Target: a TrbI F-type domain-containing protein from Sphingomonadales.

Target sequence: MSRELARPREQIVTVRLAETIARFVDAEARAQKDPQEGQARTLAYLKAAEAAVQDMGTGGRVVLVAEAVLAGEVPDATPELERRIAARLSPEKHP

Starting minibinder sequence: SNMSALKKILVTPFIIYFLGQYGEVVVESPNEYKVNVGKDESKKEEIKKDLEKMFEELDINLSVEAEIEKDKDGNVVYRFKFHEKEN

A model of the two together, with the target as the first chain:
Amino acid sequence: MSRELARPREQIVTVRLAETIARFVDAEARAQKDPQEGQARTLAYLKAAEAAVQDMGTGGRVVLVAEAVLAGEVPDATPELERRIAARLSPEKHP
Amino acid sequence: SNMSALKKILVTPFIIYFLGQYGEVVVESPNEYKVNVGKDESKKEEIKKDLEKMFEELDINLSVEAEIEKDKDGNVVYRFKFHEKEN
């Protein structure tokens, strides 16, 4: 009998991507600082969000927008998305 | 791909944010936006170029068509249409 583990079943998660981005963009608009700085921060945010979603989709996991789920229960991974975005935007010194 | 499903979702809030800095935005269709800029007739080409530059930065495969209109009250309205480029 094979002891080889079955391949992990594909995990499906959802994220509220458009809502997450809209909240950031609304906050930038309300800040009303230098428009050029706001544009640069928004560009950096969108790049980080794209990379975060792609990274979440590795290892056999499928990431859907929340709106794609018409029925059934799918775990909400929006908190993970937000953590990954924050990590990418926050350069930290490493020990 | 230049216009993956992910990029299509990212682009809409970006367009609304960016155009919103210039005036009130009205979404006419998924690929067409109007911006009421009051009386500032001088910004159409600047906005178009900035959008194209930012799309390039995001690796978003869209071209921008920009037109200028006047509304009933004499306000300047820019109309932006976005088209997927052929790869």

All structures and effects on binding described here are computed predictions, not laboratory measurements.

## Trial 1: L6Y and L58D

Binder L6, in helix 1, rests against target E50 and V53, while binder L58, in helix 2, meets target L43 and L46. With L6Y and L58D, predicted affinity falls sharply relative to the incumbent, the best design so far and for now the starting one. No reliable pose emerges. A charge facing leucines is probably costly, though the bulky tyrosine may also be responsible.

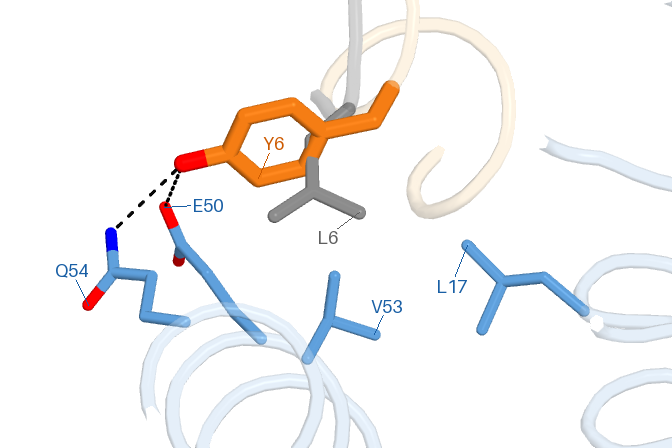
L6Y near target L17, E50, V53 and Q54, with the old side chain gray, the new one orange and target residues blue. Here and below, any dashes link polar atoms that lie close in one sampled model; the discussion ignores those that don't recur across predictions.

## Trial 2: D50N

D50N removes a charge from a helix 2 residue with no lasting target contact. The complex is predicted to be about as tight as the incumbent's. The asparagine also stays clear of the target, and the swap is not kept.

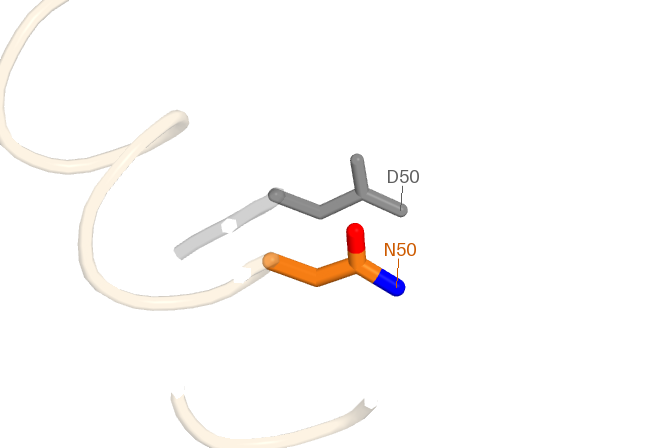
D50N, with no target residue near enough to draw.

## Trial 3: Y17M, F18Q and Q21N

These swaps all fall in helix 1. Binder Y17 lies across target V25, E28, A29, G38, Q39 and T42. Its neighbours F18 and Q21 touch target Q39, with Q21 also forming a hydrogen bond. The variant is predicted to be a worse binder than the incumbent.

M17 reaches only V25, Q18 grazes Q39, and the shorter N21 loses steady contact. Binder L10 and F14 gain contacts, but these apparently cannot replace the lost ring packing and hydrogen bond.

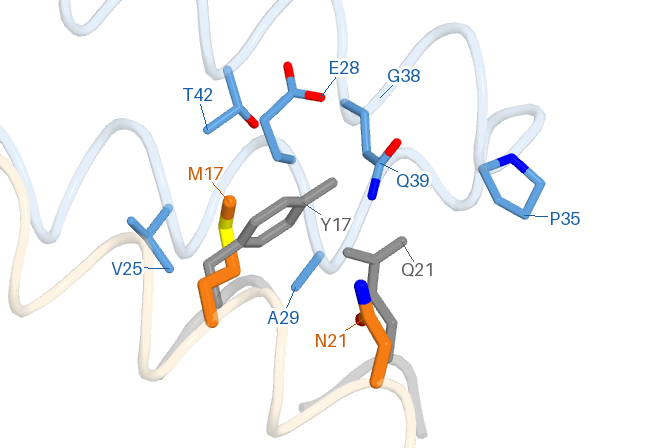
Y17M and Q21N near target V25, E28, A29, P35, G38, Q39 and T42.

## Trial 4: N75D

Binder N75, in strand 4, has no regular contact with the target. Incorporating N75D is expected to leave affinity much as it is. The aspartate finds no partner either, and the incumbent stays.

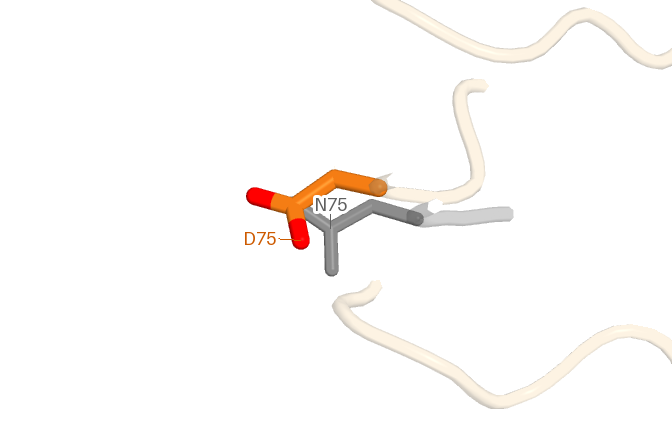
N75D, with no target residue within drawing range.

## Trial 5: D50N and K53E

D50N returns alongside a charge reversal, K53E, and neither original helix 2 residue engages the target steadily. Predicted binding holds. Both replacements remain off the interface, which probably explains why their charges matter so little. Neither is kept.

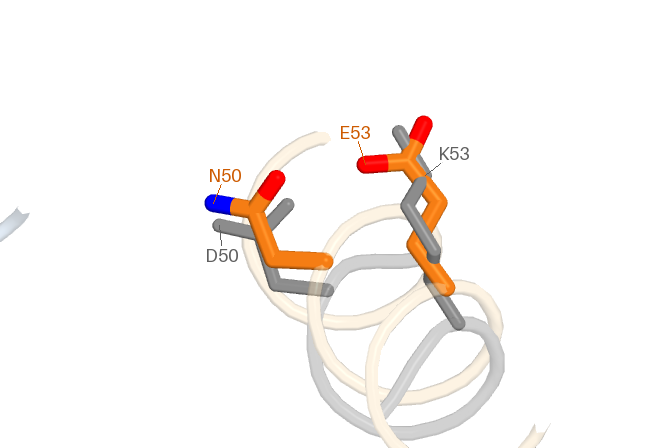
D50N and K53E, with no target residue close enough to show.

## Trial 6: P13G, Y17Q and Y33A

Binder P13 sits against target I21, Y17 covers the patch around target V25 and T42, and Y33, in strand 2, has no steady contact. With P13G, Y17Q and Y33A, predicted affinity drops steeply.

G13 only brushes I21, Q17 retains just V25, A33 stays clear, and binder Q21 loses its hydrogen bond to target Q39. Losing the ring at position 17 is a plausible cause, although Y33A might also disturb the binder's fold.

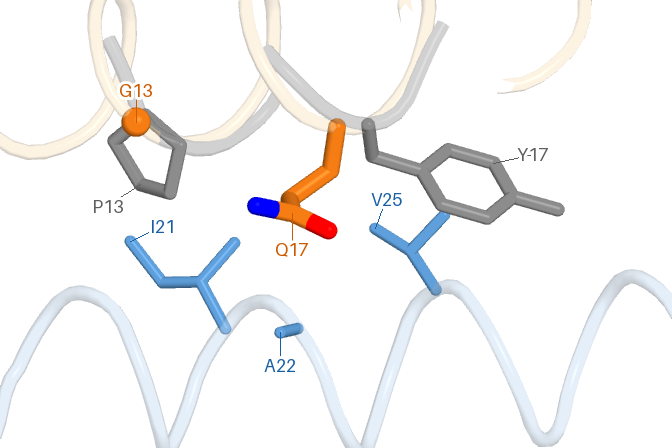
Y17Q and P13G near target I21, A22 and V25, with the old binder laid onto the new pose.

## Trial 7: L6F and E57D

L6F enlarges the binder residue facing target E50 and V53, while E57D shortens a helix 2 residue touching target L43. The complex is likely to be far looser than the incumbent's, and no dependable pose is found. As in trial 1, a ring at position 6 accompanies the loss, suggesting limited room, but again a second swap clouds the cause.

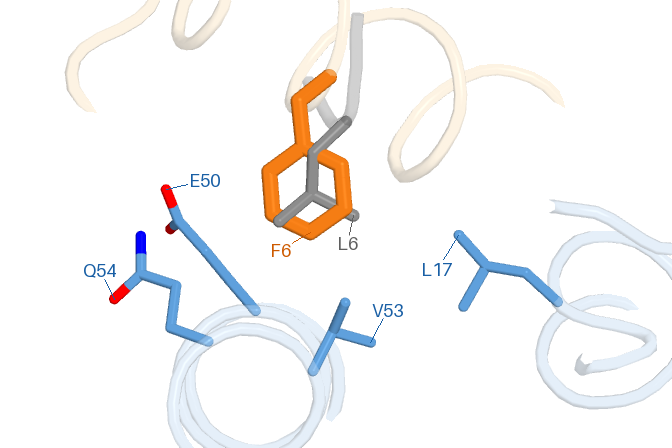
L6F near target L17, E50, V53 and Q54.

## Trial 8: M54G

M54G removes a helix 2 side chain that leans on target Q39. This variant is predicted to be a better binder and becomes the incumbent.

G54 itself scarcely touches target L43. Elsewhere, binder F14 gains target L43 and binder L6 gains target Q54, while binder L10 leaves target I21. Removing the methionine may let the helices settle more comfortably against the target, outweighing glycine's usual cost to helix stability.

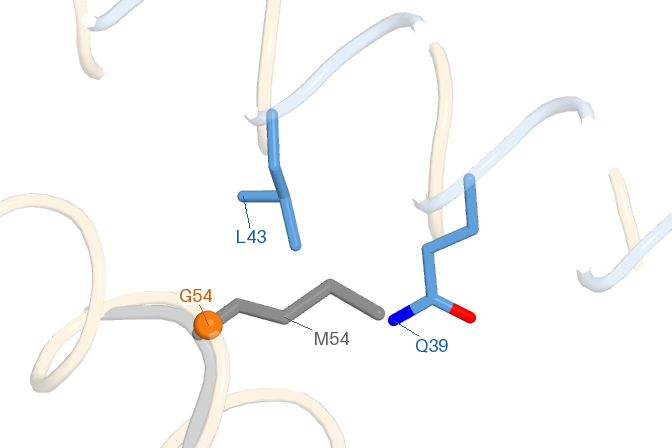
M54G beside target Q39 and L43.

## Trial 9: K7R

Binder K7, in helix 1, lies against target E50 and forms a salt bridge with it. Incorporating K7R is expected to reduce affinity greatly.

Arginine keeps the salt bridge but not the packing, and binder L6 loses target Q54. Its broad, flat tip may fit less well, though these small contact changes hardly explain so large a drop.

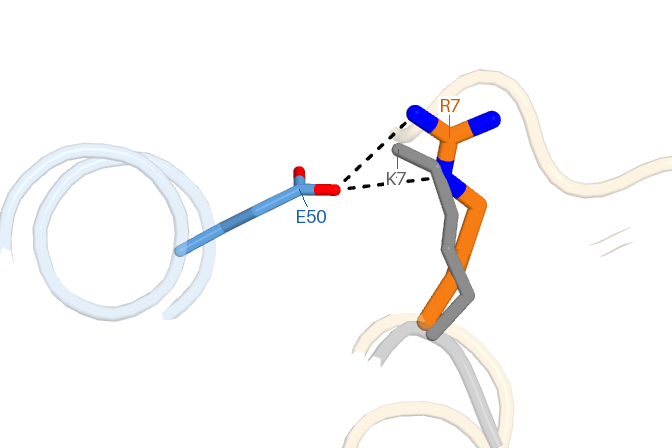
K7R beside target E50.

## Trial 10: F14I and D50N

Binder F14, in helix 1, meets target L43 and L46, while binder D50 still has no steady partner. With F14I and D50N, predicted binding improves, and both swaps join the incumbent.

I14 keeps both leucines, and N50 now touches target Q39. Binder P13 gains target L46, and binder Q21 reaches target P35 and hydrogen-bonds to its backbone. The smaller isoleucine may allow a closer fit. D50N made little difference earlier, but that was before M54G, so neither swap can take sole credit.

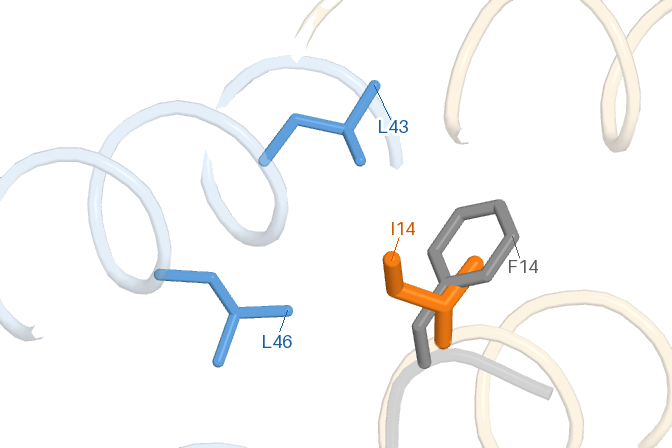
F14I beside target L43 and L46.

## Trial 11: P13Y and Y17L

Binder P13 now touches target I21 and L46, and Y17 retains its broad patch. With P13Y and Y17L, predicted affinity goes down.

Y13 keeps the proline's partners, but L17 on the binder reaches only target V25 and T42. Binder I14 loses target L46, and Q21 loses its bond to target P35. New contacts from binder F18 and N50 apparently do not compensate. Leucine probably covers too little surface, and the ring at position 13 may add crowding.

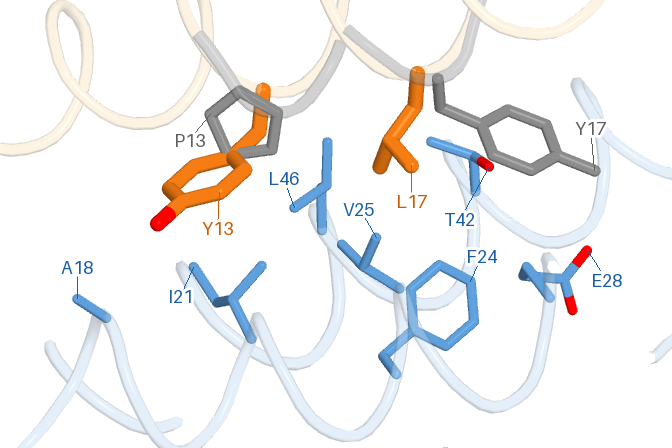
Y17L and P13Y among target A18, I21, F24, V25, E28, T42 and L46.

## Trial 12: I9M, Y17V and L58Y

Binder I9, in helix 1, touches target L17, binder Y17 spans its usual patch, and L58 meets target L43, L46 and K47. The complex bearing I9M, Y17V and L58Y is predicted to be much looser than the incumbent's.

M9 adds target V65. Y58 hydrogen-bonds to target E50 and the backbone of L46, but gives up L43. V17 keeps only target V25 and T42, and binder Q21 loses its bond to target P35. The new hydrogen bonds seem a poor trade for the lost packing.

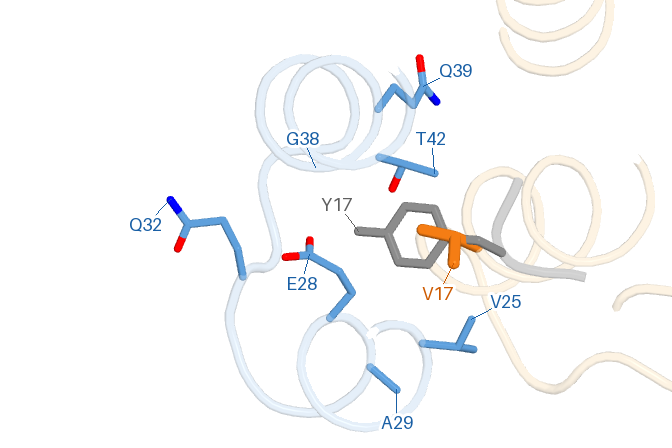
Y17V near target V25, E28, A29, Q32, G38, Q39 and T42.

## Trial 13: L10I

L10I changes the shape, but not the size, of a helix 1 residue resting on target E50. The variant is predicted to be a worse binder than the incumbent.

I10 keeps E50 and adds target L46, while binder P13 loses L46. The contacts alone do not explain the decline, though isoleucine's branching near the backbone may suit this helix less well.

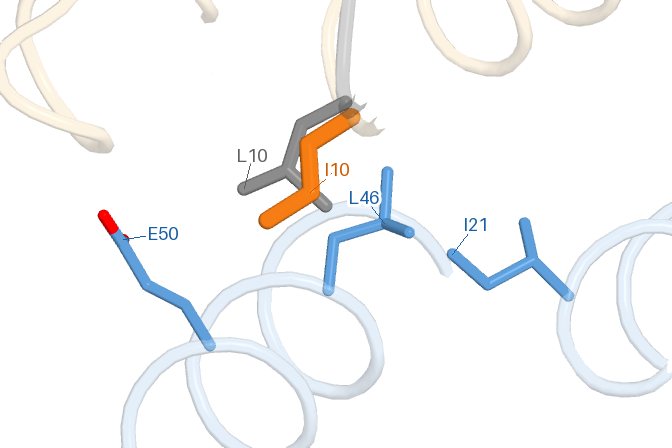
L10I near target I21, L46 and E50.

## Trial 14: L10E and Y17W

L10E puts an acid where the binder's leucine touches target E50, and Y17W enlarges the ring lying over target V25 and T42. Incorporating both is expected to reduce affinity drastically, and no trustworthy pose results. Repulsion between the glutamates is a reasonable guess, so this trial cannot show whether tryptophan alone would fit.

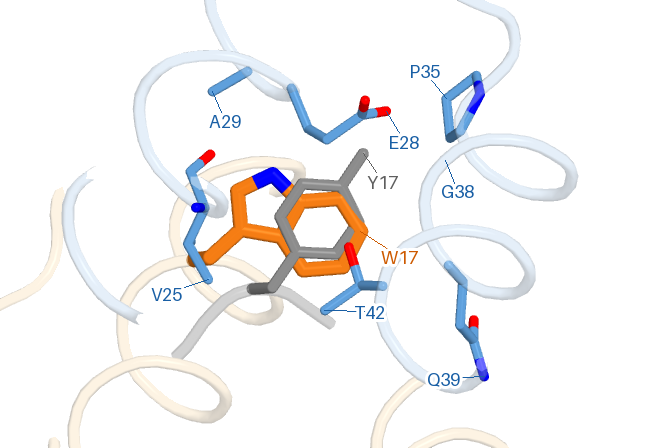
Y17W near target V25, E28, A29, P35, G38, Q39 and T42.

## Trial 15: Y17A

Y17A alone removes the binder ring that covers target V25, E28, A29, G38, Q39 and T42. Predicted binding worsens.

A17 touches only V25 and T42. Binder Q21 loses its hydrogen bonds to target P35 and Q39, and I14 loses target L43, although binder F18 gains T42 and N50 bonds to Q39. This swap isolates the tyrosine, which appears both to cover surface and to hold its neighbours in position.

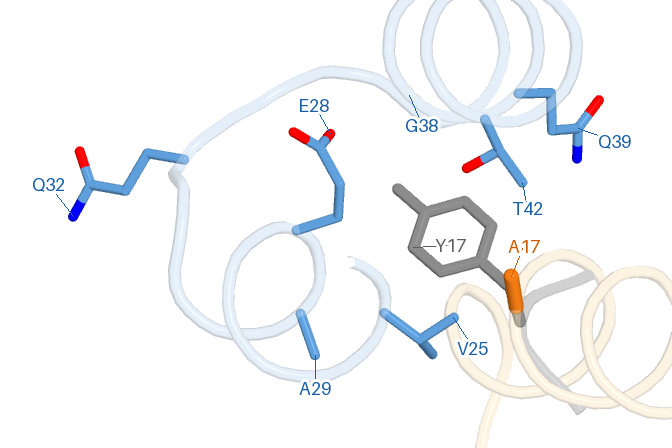
Y17A near target V25, E28, A29, Q32, G38, Q39 and T42.

## Trial 16: P13G, I16Y and V27M

Binder P13 rests on target I21 and L46, whereas I16, in helix 1, and V27, in strand 1, have no steady contacts. With P13G, I16Y and V27M, predicted affinity goes up, and all three enter the incumbent.

G13 lightly brushes target I21, V25 and L46, Y16 grazes V25, and M27 stays clear. Binder I9 gains target A18. Removing proline may relax the helix, but these modest changes do not reveal which swap helps. P13G also appeared in trial 6, which strengthens suspicion of its companions there.

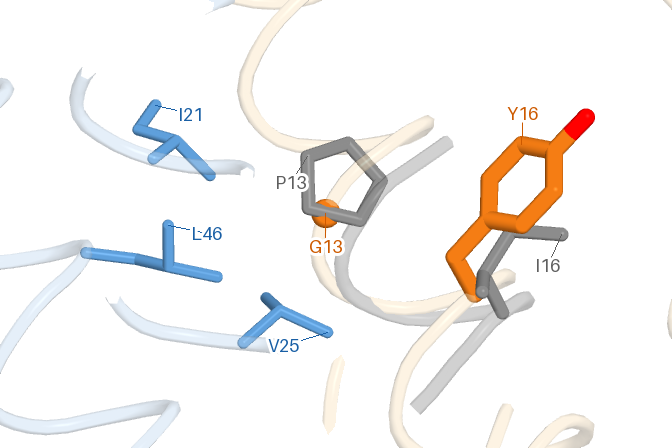
P13G and I16Y near target I21, V25 and L46.

## Trial 17: I9M and L58F

Binder I9 now meets target L17 and A18, and L58 lies against target L43, L46 and K47. The complex bearing I9M and L58F is likely to be far looser than the incumbent's.

M9 trades A18 for target V65, while F58 keeps the leucine's partners. Binder E57 loses target L43, although its backbone bonds to K47, and binder N50 bonds to target Q39. The contacts explain little. Trial 12 also paired I9M with a ring at position 58, so either could be the poor fit.

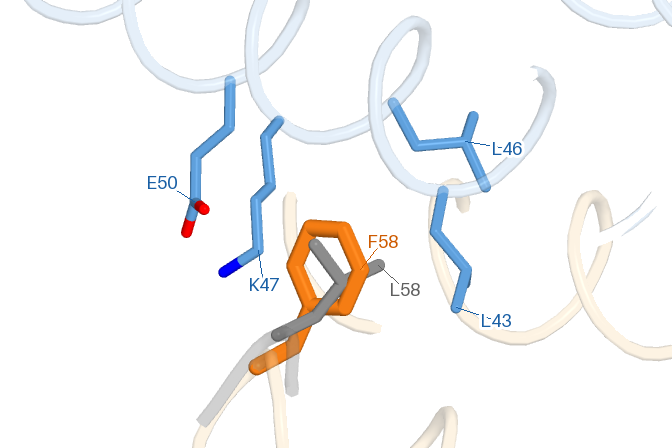
L58F beside target L43, L46, K47 and E50.

## Trial 18: L6Q, G13S and F18Q

Binder L6 touches target E50 and V53, G13 skims target I21, V25 and L46, and F18 rests on target Q39 and L43. With L6Q, G13S and F18Q, the variant is predicted to be a much worse binder.

Q6 adds target L17 and a bond to the backbone of E50, S13 meets L46, and binder Y17 bonds to the backbone of Q39. However, Q18 hardly reaches Q39, and binder Q21 loses its bonds to target P35 and Q39. The polar replacements probably sacrifice more in hydrophobic packing than they recover.

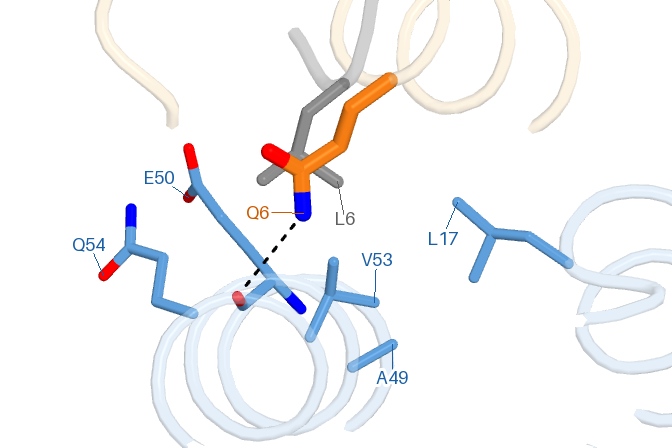
L6Q near target L17, A49, E50, V53 and Q54.

## The resulting design

The best design comes from trial 16 and carries P13G, F14I, I16Y, V27M, D50N and M54G. It is predicted to bind far better than the starting design, with a confidently modelled interface.

Final sequence: SNMSALKKILVTGIIYYFLGQYGEVVMESPNEYKVNVGKDESKKEEIKKNLEKGFEELDINLSVEAEIEKDKDGNVVYRFKFHEKEN

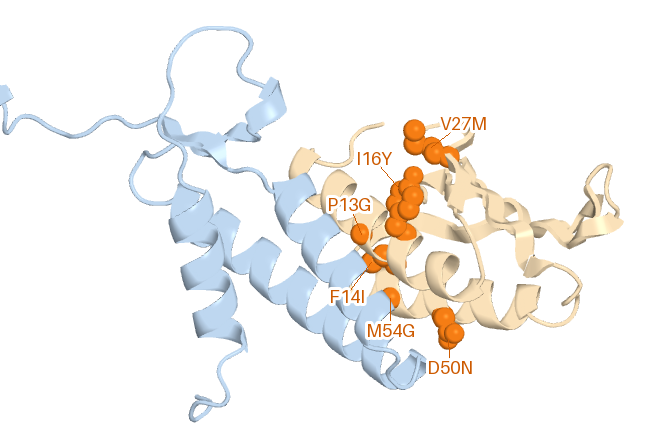
The whole final complex, with the target pale blue, the binder pale orange and side chains that differ from the start shown as orange spheres.

## What this target wants

The predictions favor a largely hydrophobic helix 1 with polar anchors at either end. Binder Y17 supplies a broad ring over target V25, E28, A29, G38, Q39 and T42, supported by F18 against target Q39 and L43. At one end, binder Q21 has the reach to hydrogen-bond to target P35 and Q39. At the other, lysine at position 7 pairs with target E50.

Medium-sized aliphatic side chains fill much of the rest: binder L6 against target E50 and V53, I9 against L17 and A18, L10 against L46 and E50, and I14 and L58 against L43 and L46. Glycine at binder position 54 is favored over methionine. G13, I14, Y16, M27 and N50 are supported only in combination.

The clearest swaps to avoid are K7R, L10I and Y17A, each predicted to weaken binding on its own. Grouped swaps also argue, less firmly, against other replacements for Y17, rings or polar residues at 6 and 58, methionine at 9, an acid at 10 and glutamine at 18. Throughout, the predictions favor well-fitted packing over extra hydrogen bonds gained at its expense.